The target is ribosome-binding factor A, a bacterial protein, and the binder is a nanobody. Residues are numbered sequentially along each chain.

Target sequence: MSSFRPERIAREIQRMLSQPISDVAALHGGGMITLTDVKVSPDLTVAKLYVSVFGNSLGGERIITLLNEQAQHFRSLLAPLRLKVIPTVRFYLDSTLDSMERIEQLLKQREAGHSSEGSSSSSE

Starting binder sequence: QVQLVESGGGLVQAGGSLRLSCAASGSTVSDYIIGWYRQAPGKQRELVAAIFVTGSTGYADSVKGRFTLSRDNAKNTVYLQMNSLKPEDTAVYYCNVWGGPKYWGQGTQVTVSS

Predicted complex (target, then binder):
Amino acid sequence: MSSFRPERIAREIQRMLSQPISDVAALHGGGMITLTDVKVSPDLTVAKLYVSVFGNSLGGERIITLLNEQAQHFRSLLAPLRLKVIPTVRFYLDSTLDSMERIEQLLKQREAGHSSEGSSSSSE
Amino acid sequence: QVQLVESGGGLVQAGGSLRLSCAASGSTVSDYIIGWYRQAPGKQRELVAAIFVTGSTGYADSVKGRFTLSRDNAKNTVYLQMNSLKPEDTAVYYCNVWGGPKYWGQGTQVTVSS
Repeated sequence: MSSFRPERIAREIQRMLSQPISDVAALHGGGMITLTDVKVSPDLTVAKLYVSVFGNSLGGERIITLLNEQAQHFRSLLAPLRLKVIPTVRFYLDSTLDSMERIEQLLKQREAGHSSEGSSSSSE
Repeated sequence: QVQLVESGGGLVQAGGSLRLSCAASGSTVSDYIIGWYRQAPGKQRELVAAIFVTGSTGYADSVKGRFTLSRDNAKNTVYLQMNSLKPEDTAVYYCNVWGGPKYWGQGTQVTVSS
């Protein structure tokens, strides 16, 4: 029940903030800036916003810094959700390619004992 | 909850200047990213410039170098200084909260004659 609620809130945040985040590119470096994912903490106090940056002359790190400087503004746009507590907003660069690259390397062989290296399976 | 009212438009000759005002009430203007938009007859509304919470500014390429945003917190107002005006700048100008509700007011008409 509670895990279902954070995912619904994340979807609403993505719907509301996608366009204003994307529009930043028009005034800051061009290219494409995209809100790719939103994760809301189980206690609903923090929303993590993952942003992909492509073809922007300022670069991804500079764009994330700019967005985090405006976090209060983006949080204020969430008022129509009428939550008891509006989550704080934090922006992160989407580096999904790096994560998927790591996973692909680990999956390339199956005959060798895959569980002999239990570090990735011990947490979580 | 913040309410914004545009003013300062008028008729001006090409090469001239105007200063538009975006006066805020109901909330402190410096808590918001304020965008200026314009719409010429028969064209889509376009983003012109924005002033961010930190005071940093961004401009569309068509106005860069000619338009300057500023904010006067004591008057709770954002100003758009428009210099070297061209007939192509003729439009109704609007200010709005970046990414907020799209309730466009009357705007303020800017007409640049050749």

Structures and outcomes alike are computed, not measured: each effect is read from how a structure prediction model scores the interface before and after a change.

Take the starting design as the reference. Two neighbouring glycines in the binder's CDR3 lie near the target, Gly99 lightly touching Pro20 and Leu77 and Gly100 lightly touching Leu77. What happens with Gly99 to Phe and Gly100 to Ser together? The variant is predicted to bind far worse, and the reference stays as it is. The model settles on no trustworthy placement for the new side chains, so their contacts can't be read. A likely reason is that this tight spot has little room for added side chains, though the pair can't be separated.

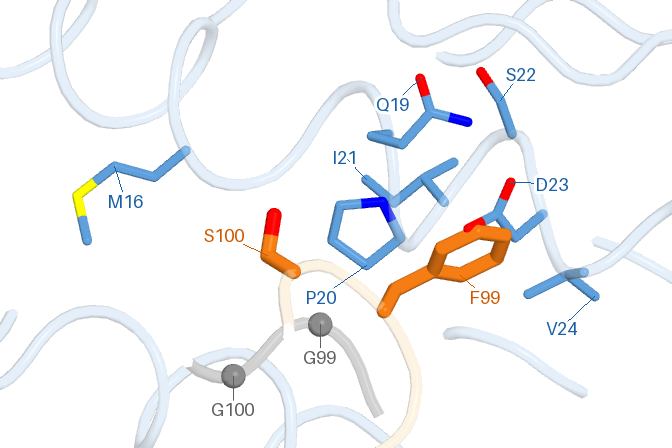
Gly99 to Phe and Gly100 to Ser, laid onto the earlier design's pose, with the old side chains in gray, the new ones in orange and target residues including Pro20, Asp23 and Val24 in blue. In every panel, a dashed line is a polar contact in that particular model; the text goes by what most predictions agree on, which may be fewer bonds.

Now consider Tyr32 to Arg in CDR1 combined with Phe52 to Trp in CDR2. Does the interface gain or lose? Predicted affinity is higher, and this variant becomes the reference. In the binder, Phe52 packs against the target's His28, Leu66 and Gln70. Trp52 keeps all three, adds Val24 and forms a hydrogen bond to His28. Residue 32 only grazes the target's His73 and Ser76, before and after. The larger aromatic ring, which can also hydrogen bond, plausibly explains the gain, but the two swaps are not tested apart.

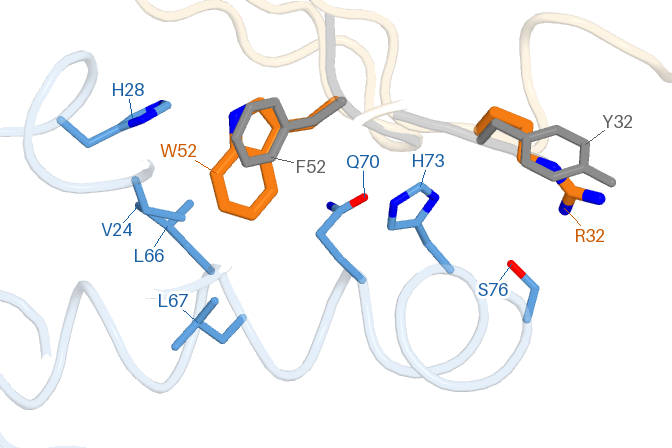
Tyr32 to Arg and Phe52 to Trp, near the target's Val24, His28, Leu66, Gln70 and His73.

The binder's Ile33, in CDR1, packs against the target's Gln70 and His73, and its backbone hydrogen bonds to His73. Gly58, in CDR2, lightly touches Leu27 and His28. How does the reference respond to Ile33 to Met with Gly58 to Ile? There is a large predicted loss, so neither swap is kept. Both new residues are hydrophobic, so greasiness alone evidently isn't enough. The model gives no dependable pose, which leaves the cause open; a change of side-chain shape or size at either position may be to blame.

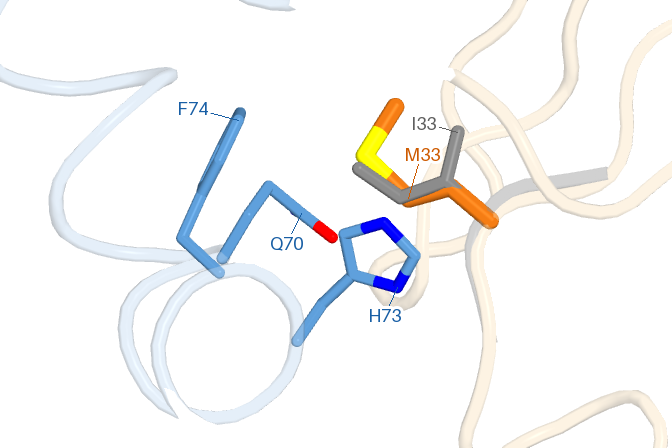
Ile33 to Met, laid onto the earlier design's pose, near the target's Gln70, His73 and Phe74.

Suppose Gly58 becomes Val while Trp98, in CDR3, becomes Tyr. Can a smaller aromatic stand in for the tryptophan? This variant is predicted to bind far worse, and the reference is unchanged. The binder's Trp98 packs against the target's Pro20, Asp23, Val24 and Leu27, its side chain hydrogen bonds to the backbone of Pro20, and its own backbone hydrogen bonds to His73. Tyr98 keeps those hydrogen bonds and adds one to the backbone of Val24, yet it packs only on Asp23 and Leu27. Val58 gains packing on Leu27, while the binder's Leu47 loses its own. The smaller ring's reduced packing is a reasonable suspect, with Val58 a possible contributor.

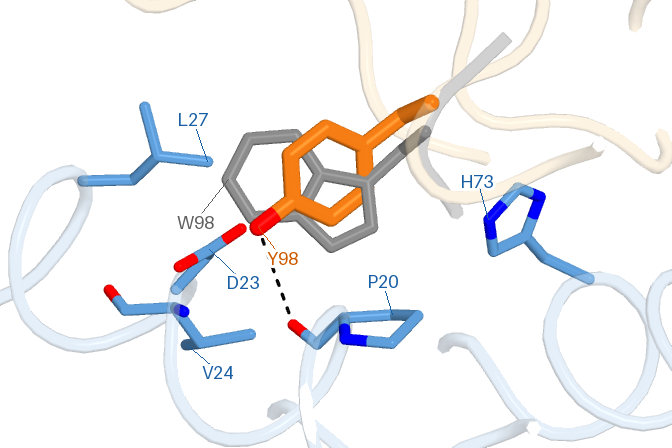
Trp98 to Tyr, near the target's Pro20, Asp23, Val24, Leu27 and His73.

What about Ala50 to Ile in CDR2 together with Gly99 to Glu in CDR3? Predicted affinity drops sharply, and the reference stands. In the reference, the binder's Ala50 makes slight contact with the target's Leu27, and Gly99 brushes Pro20 and Leu77. Neither replacement has a reliable modelled position. Both are much bulkier than what they replace, so crowding is a fair inference, and Glu also brings a charge close to hydrophobic target residues.

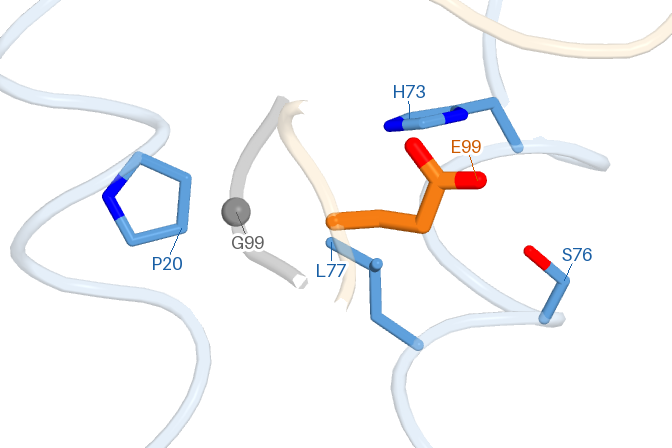
Gly99 to Glu, laid onto the earlier design's pose, near the target's Pro20, His73, Ser76 and Leu77.

Aspartate is smaller than glutamate. Would the CDR3 glycines accept it at both places, Gly99 to Asp and Gly100 to Asp? The variant is predicted to bind far worse and is set aside. Two glycines that lightly touch the target's Pro20 and Leu77 give way to two negative charges, which suit such hydrophobic neighbours poorly. Charge can't be the whole story, since Phe99 with Ser100 also fares badly; the loss of glycine itself may matter. No contacts can be trusted here.

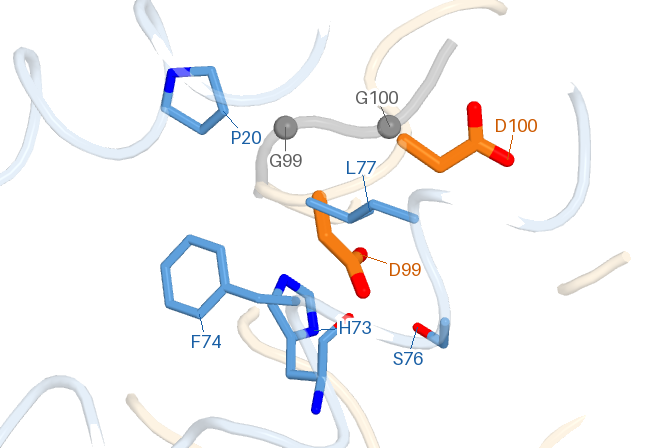
Gly99 to Asp and Gly100 to Asp, laid onto the earlier design's pose, near the target's Pro20, His73, Phe74, Ser76 and Leu77.

Next come Ala50 to Pro and Gly100 to Arg. Does the interface tolerate a rigid residue in CDR2 and a long, positively charged one in CDR3? Again the predicted loss is large, and the reference carries on unaltered. The binder's Ala50 and Gly100 have only slight contacts, with the target's Leu27 and Leu77 respectively, so little direct binding is given up. The trouble more likely lies in what is added: both replacements are bigger. The pose is too uncertain to show which one does the harm.

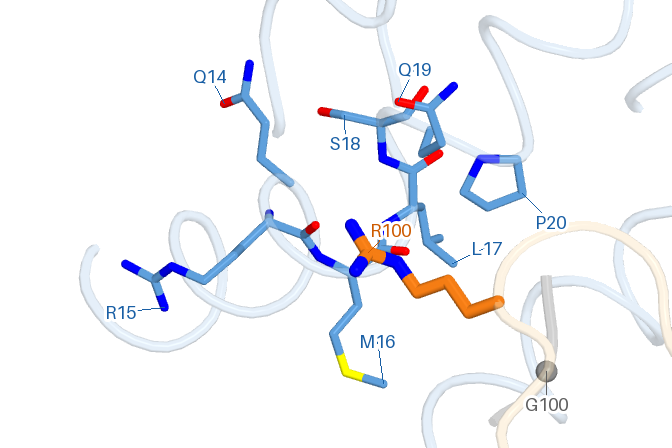
Gly100 to Arg, laid onto the earlier design's pose, near target residues including Gln14, Met16, Gln19 and Pro20.

Could the aromatic ring simply move one place along, with Trp98 to Leu and Gly99 to Tyr? Predicted affinity decreases greatly, and the reference keeps Trp98 and Gly99. Leucine is hydrophobic, but it is smaller than tryptophan and its side chain can't form the hydrogen bond that Trp98 makes to the backbone of the target's Pro20. That is a plausible cost, alongside the side chain added at 99. The model places neither new residue with confidence.

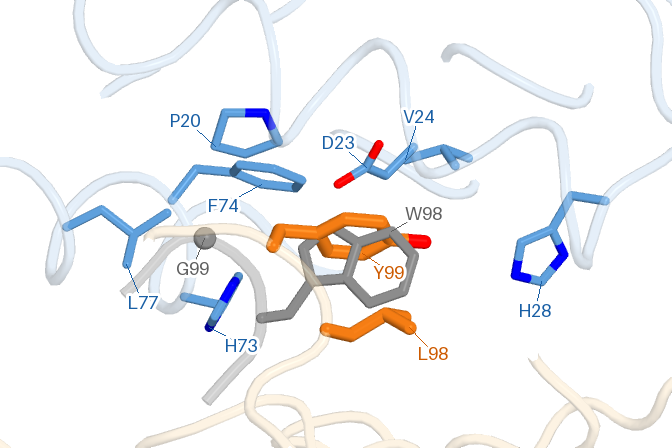
Trp98 to Leu and Gly99 to Tyr, near target residues including Pro20, Asp23, Val24, His73 and Leu77.

The target's His28 offers a polar partner near the binder's Gly58. If Gly58 becomes Asp while Arg32 becomes Ile, does the interface profit? The variant is predicted to bind worse, though not drastically so, and the reference remains. Asp58 does what one might hope, packing on the target's Leu27 and His28 and hydrogen bonding to His28. Meanwhile Ile32 keeps only a light touch on His73, and the binder's Trp52 loses its packing on the target's Leu66. The new hydrogen bond apparently doesn't repay what is lost elsewhere, but the contacts don't settle which swap is responsible.

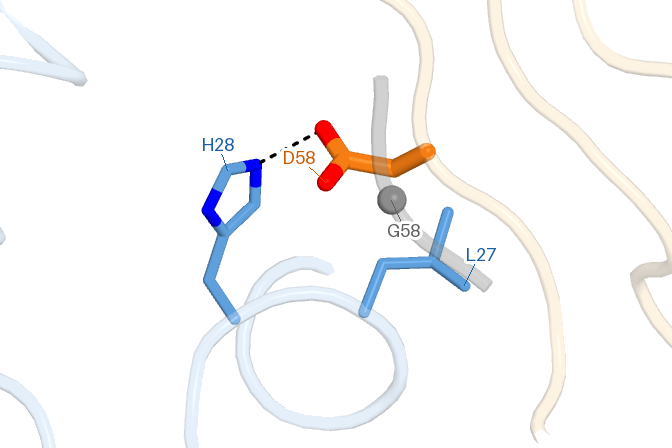
Gly58 to Asp, near the target's Leu27 and His28.

Keep Gly58 to Asp, but pair it with Tyr59 to Phe, which removes only a hydroxyl group. Is the result any different? This time the predicted loss is large, and neither swap is adopted. Asp58 now merely grazes the target's Leu27 and His28, without the hydrogen bond. Phe59 holds no steady contact, where Tyr59 lightly touches Ala26 and Leu27. Arg32 gains packing on Ser76 and Trp52 on Leu27, but the side chain of the binder's Trp98 loses its hydrogen bond to the backbone of Pro20. That lost bond may account for part of the drop.

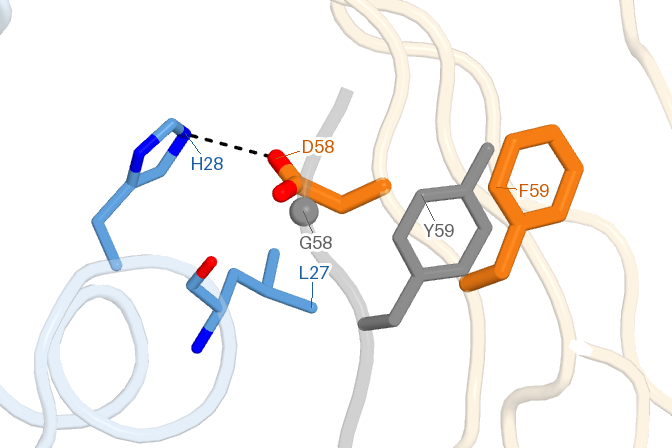
Gly58 to Asp and Tyr59 to Phe, near the target's Leu27 and His28.

How much does the side chain of Ile33 matter? Consider Ile33 to Ala, with Gly99 to Ser alongside it. The variant is predicted to bind much worse, so the reference holds. Alanine is far smaller than isoleucine and offers less surface to the target's Gln70 and His73, which could explain a loss. Ser99 may add to it, being another side chain where glycine sits. With no confident placement, those shares can't be divided.

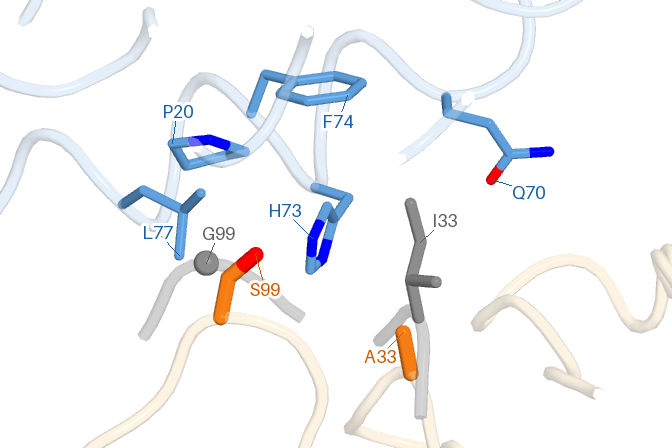
Ile33 to Ala and Gly99 to Ser, near the target's Pro20, Gln70, His73, Phe74 and Leu77.

Return to Trp98 to Leu, now with the small Gly99 to Ser in place of a bulky neighbour. Does the lighter partner help? Predicted binding is again far weaker, and Trp98 and Gly99 stay. Changing the partner from Tyr to Ser doesn't rescue Leu98, which fits the idea that leucine is too small to replace tryptophan against the target's Pro20, Asp23, Val24 and Leu27. Still, residue 99 is altered both times, and the contacts can't be resolved.

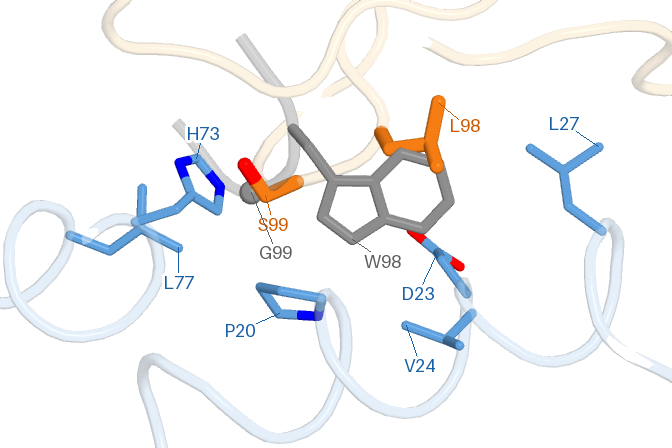
Trp98 to Leu and Gly99 to Ser, near the target's Pro20, Asp23, Val24, Leu27, His73 and Leu77.

Two residues with only light contacts change next: Tyr59 to Lys in CDR2 and Val97 to Ala in CDR3. Can such peripheral-looking positions be altered freely? Here, a large loss in affinity is predicted, and the reference is retained. The binder's Tyr59 touches the target's Ala26 and Leu27, and Val97 touches His73 and Leu77. The swaps bring in a charge and trim a hydrophobic side chain, but such slight contacts don't explain so large an effect, and the modelled pose is too unsure to help.

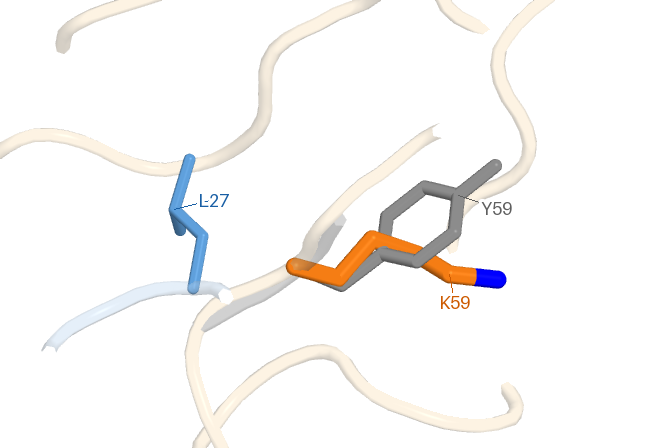
Tyr59 to Lys, laid onto the earlier design's pose, near the target's Leu27.

What if Ile33 to Arg is joined by the modest Val53 to Ile? The variant is predicted to bind far worse, and both original residues remain. The binder's Ile33 packs on the target's Gln70 and His73, while Val53 packs on Gln70 and its backbone hydrogen bonds to the same residue. Arginine puts a long, charged side chain where a compact hydrophobic one sits, a likely problem, though Ile53 can't be cleared. No reliable contacts are available for either.

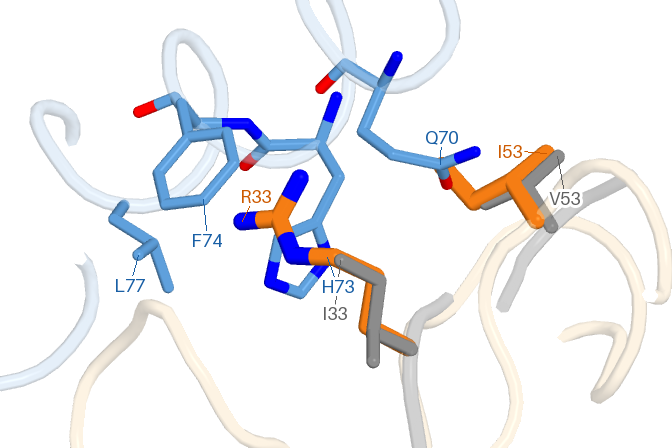
Ile33 to Arg and Val53 to Ile, laid onto the earlier design's pose, near the target's Gln70, His73, Phe74 and Leu77.

Do positive charges suit the CDR2 positions facing the target's Leu27? Take Ala50 to Arg with Gly58 to Lys. Predicted affinity is far lower, and the reference doesn't change. Two small residues with light contacts become two long, charged ones, so both crowding and charge beside the hydrophobic Leu27 are plausible causes. The model offers no firm pose from which to choose between them.

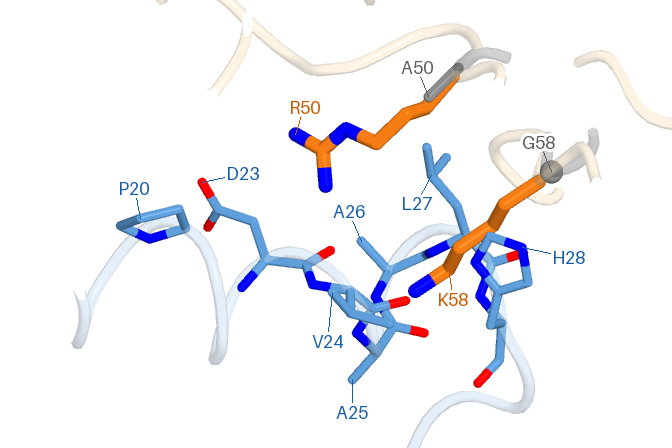
Ala50 to Arg and Gly58 to Lys, laid onto the earlier design's pose, near target residues including Pro20, Val24, Leu27 and His28.

The binder's Thr54, in CDR2, packs on the target's Glu69, and Arg32 lightly touches His73 and Ser76. What follows from Thr54 to Gly and Arg32 to Met? The variant is predicted to bind better and becomes the new reference. Gly54 gives up steady contact with the target, and Met32 retains only a light touch on His73, while the binder's Leu47 gains packing on Asp23. The packing on Glu69 therefore seems dispensable. The contacts don't fully explain the gain, and neither swap can claim it alone.

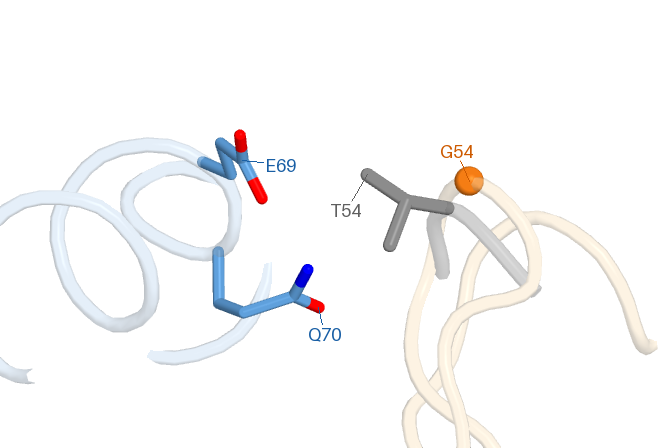
Thr54 to Gly, near the target's Glu69 and Gln70.

Finally, ask whether Thr57 to Gln and Tyr59 to Arg shift this updated reference. Predicted affinity is essentially level, so the reference is kept. Gln57 grazes the target's His28 just as Thr57 does. In this reference, Tyr59 shares a backbone-to-backbone hydrogen bond with the target's Leu27; Arg59 lacks it and only lightly touches Ala26 and Leu27. Losing that bond carries no visible net cost here, although one swap could be masking the other.

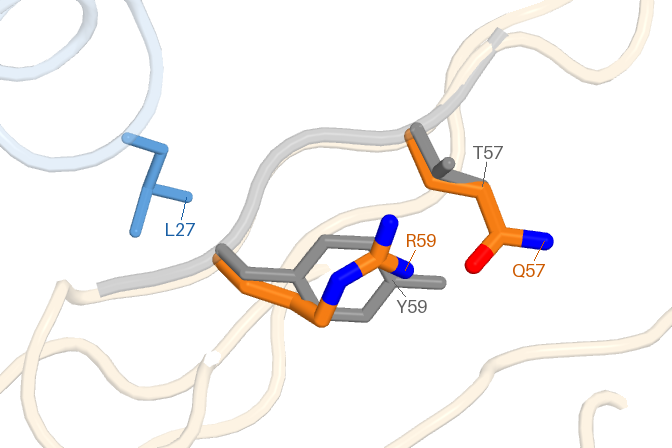
Thr57 to Gln and Tyr59 to Arg, near the target's Leu27.

The best design overall is therefore the one with Met32, Trp52 and Gly54, predicted to bind far better than the starting nanobody.

Final binder sequence: QVQLVESGGGLVQAGGSLRLSCAASGSTVSDMIIGWYRQAPGKQRELVAAIWVGGSTGYADSVKGRFTLSRDNAKNTVYLQMNSLKPEDTAVYYCNVWGGPKYWGQGTQVTVSS

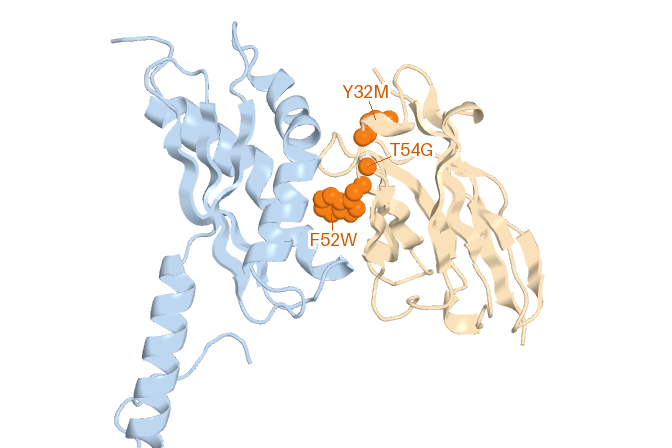
The whole final complex, with the target in pale blue, the binder in pale orange and the side chains that differ from the start as orange spheres.

What does this target want from a binder? The predictions favor large aromatic side chains at two positions. Trp98 fits against the target's Pro20, Asp23, Val24 and Leu27 while hydrogen bonding to the backbone of Pro20; variants with Tyr or Leu there all fare far worse, though always with a second swap. Trp52 covers Val24, His28, Leu66 and Gln70 and hydrogen bonds to His28, and it arrives with a predicted gain over Phe, shared with a change at 32.

Between them, the predictions favor keeping a mid-sized hydrophobic residue at 33, facing Gln70 and His73. Ile33 is the safe choice, since variants with Met, Ala or Arg all lose heavily, again in company. Val53 is also best left alone, supporting Gln70 through its backbone, although its only test is shared with Arg33.

Small residues deserve as much respect as large ones. Every variant that puts a side chain at Gly99 or Gly100, or enlarges Ala50, is predicted to lose badly. Replacing Gly58 also loses each time, even when Asp58 gains a hydrogen bond to His28. Partner swaps leave the individual blame uncertain, but the pattern advises against filling these places.

Some positions look more forgiving. Gly54 is compatible with the best design, so contact with Glu69 seems unnecessary. Position 32 accepts Arg and then Met in improving variants, whereas Ile appears in a losing one. Position 59 gives mixed signals: Phe and Lys appear in heavy losses, Arg in a neutral result. The predictions thus favor protecting the two tryptophans, Ile33 and the small residues around them, and exploring at the edges.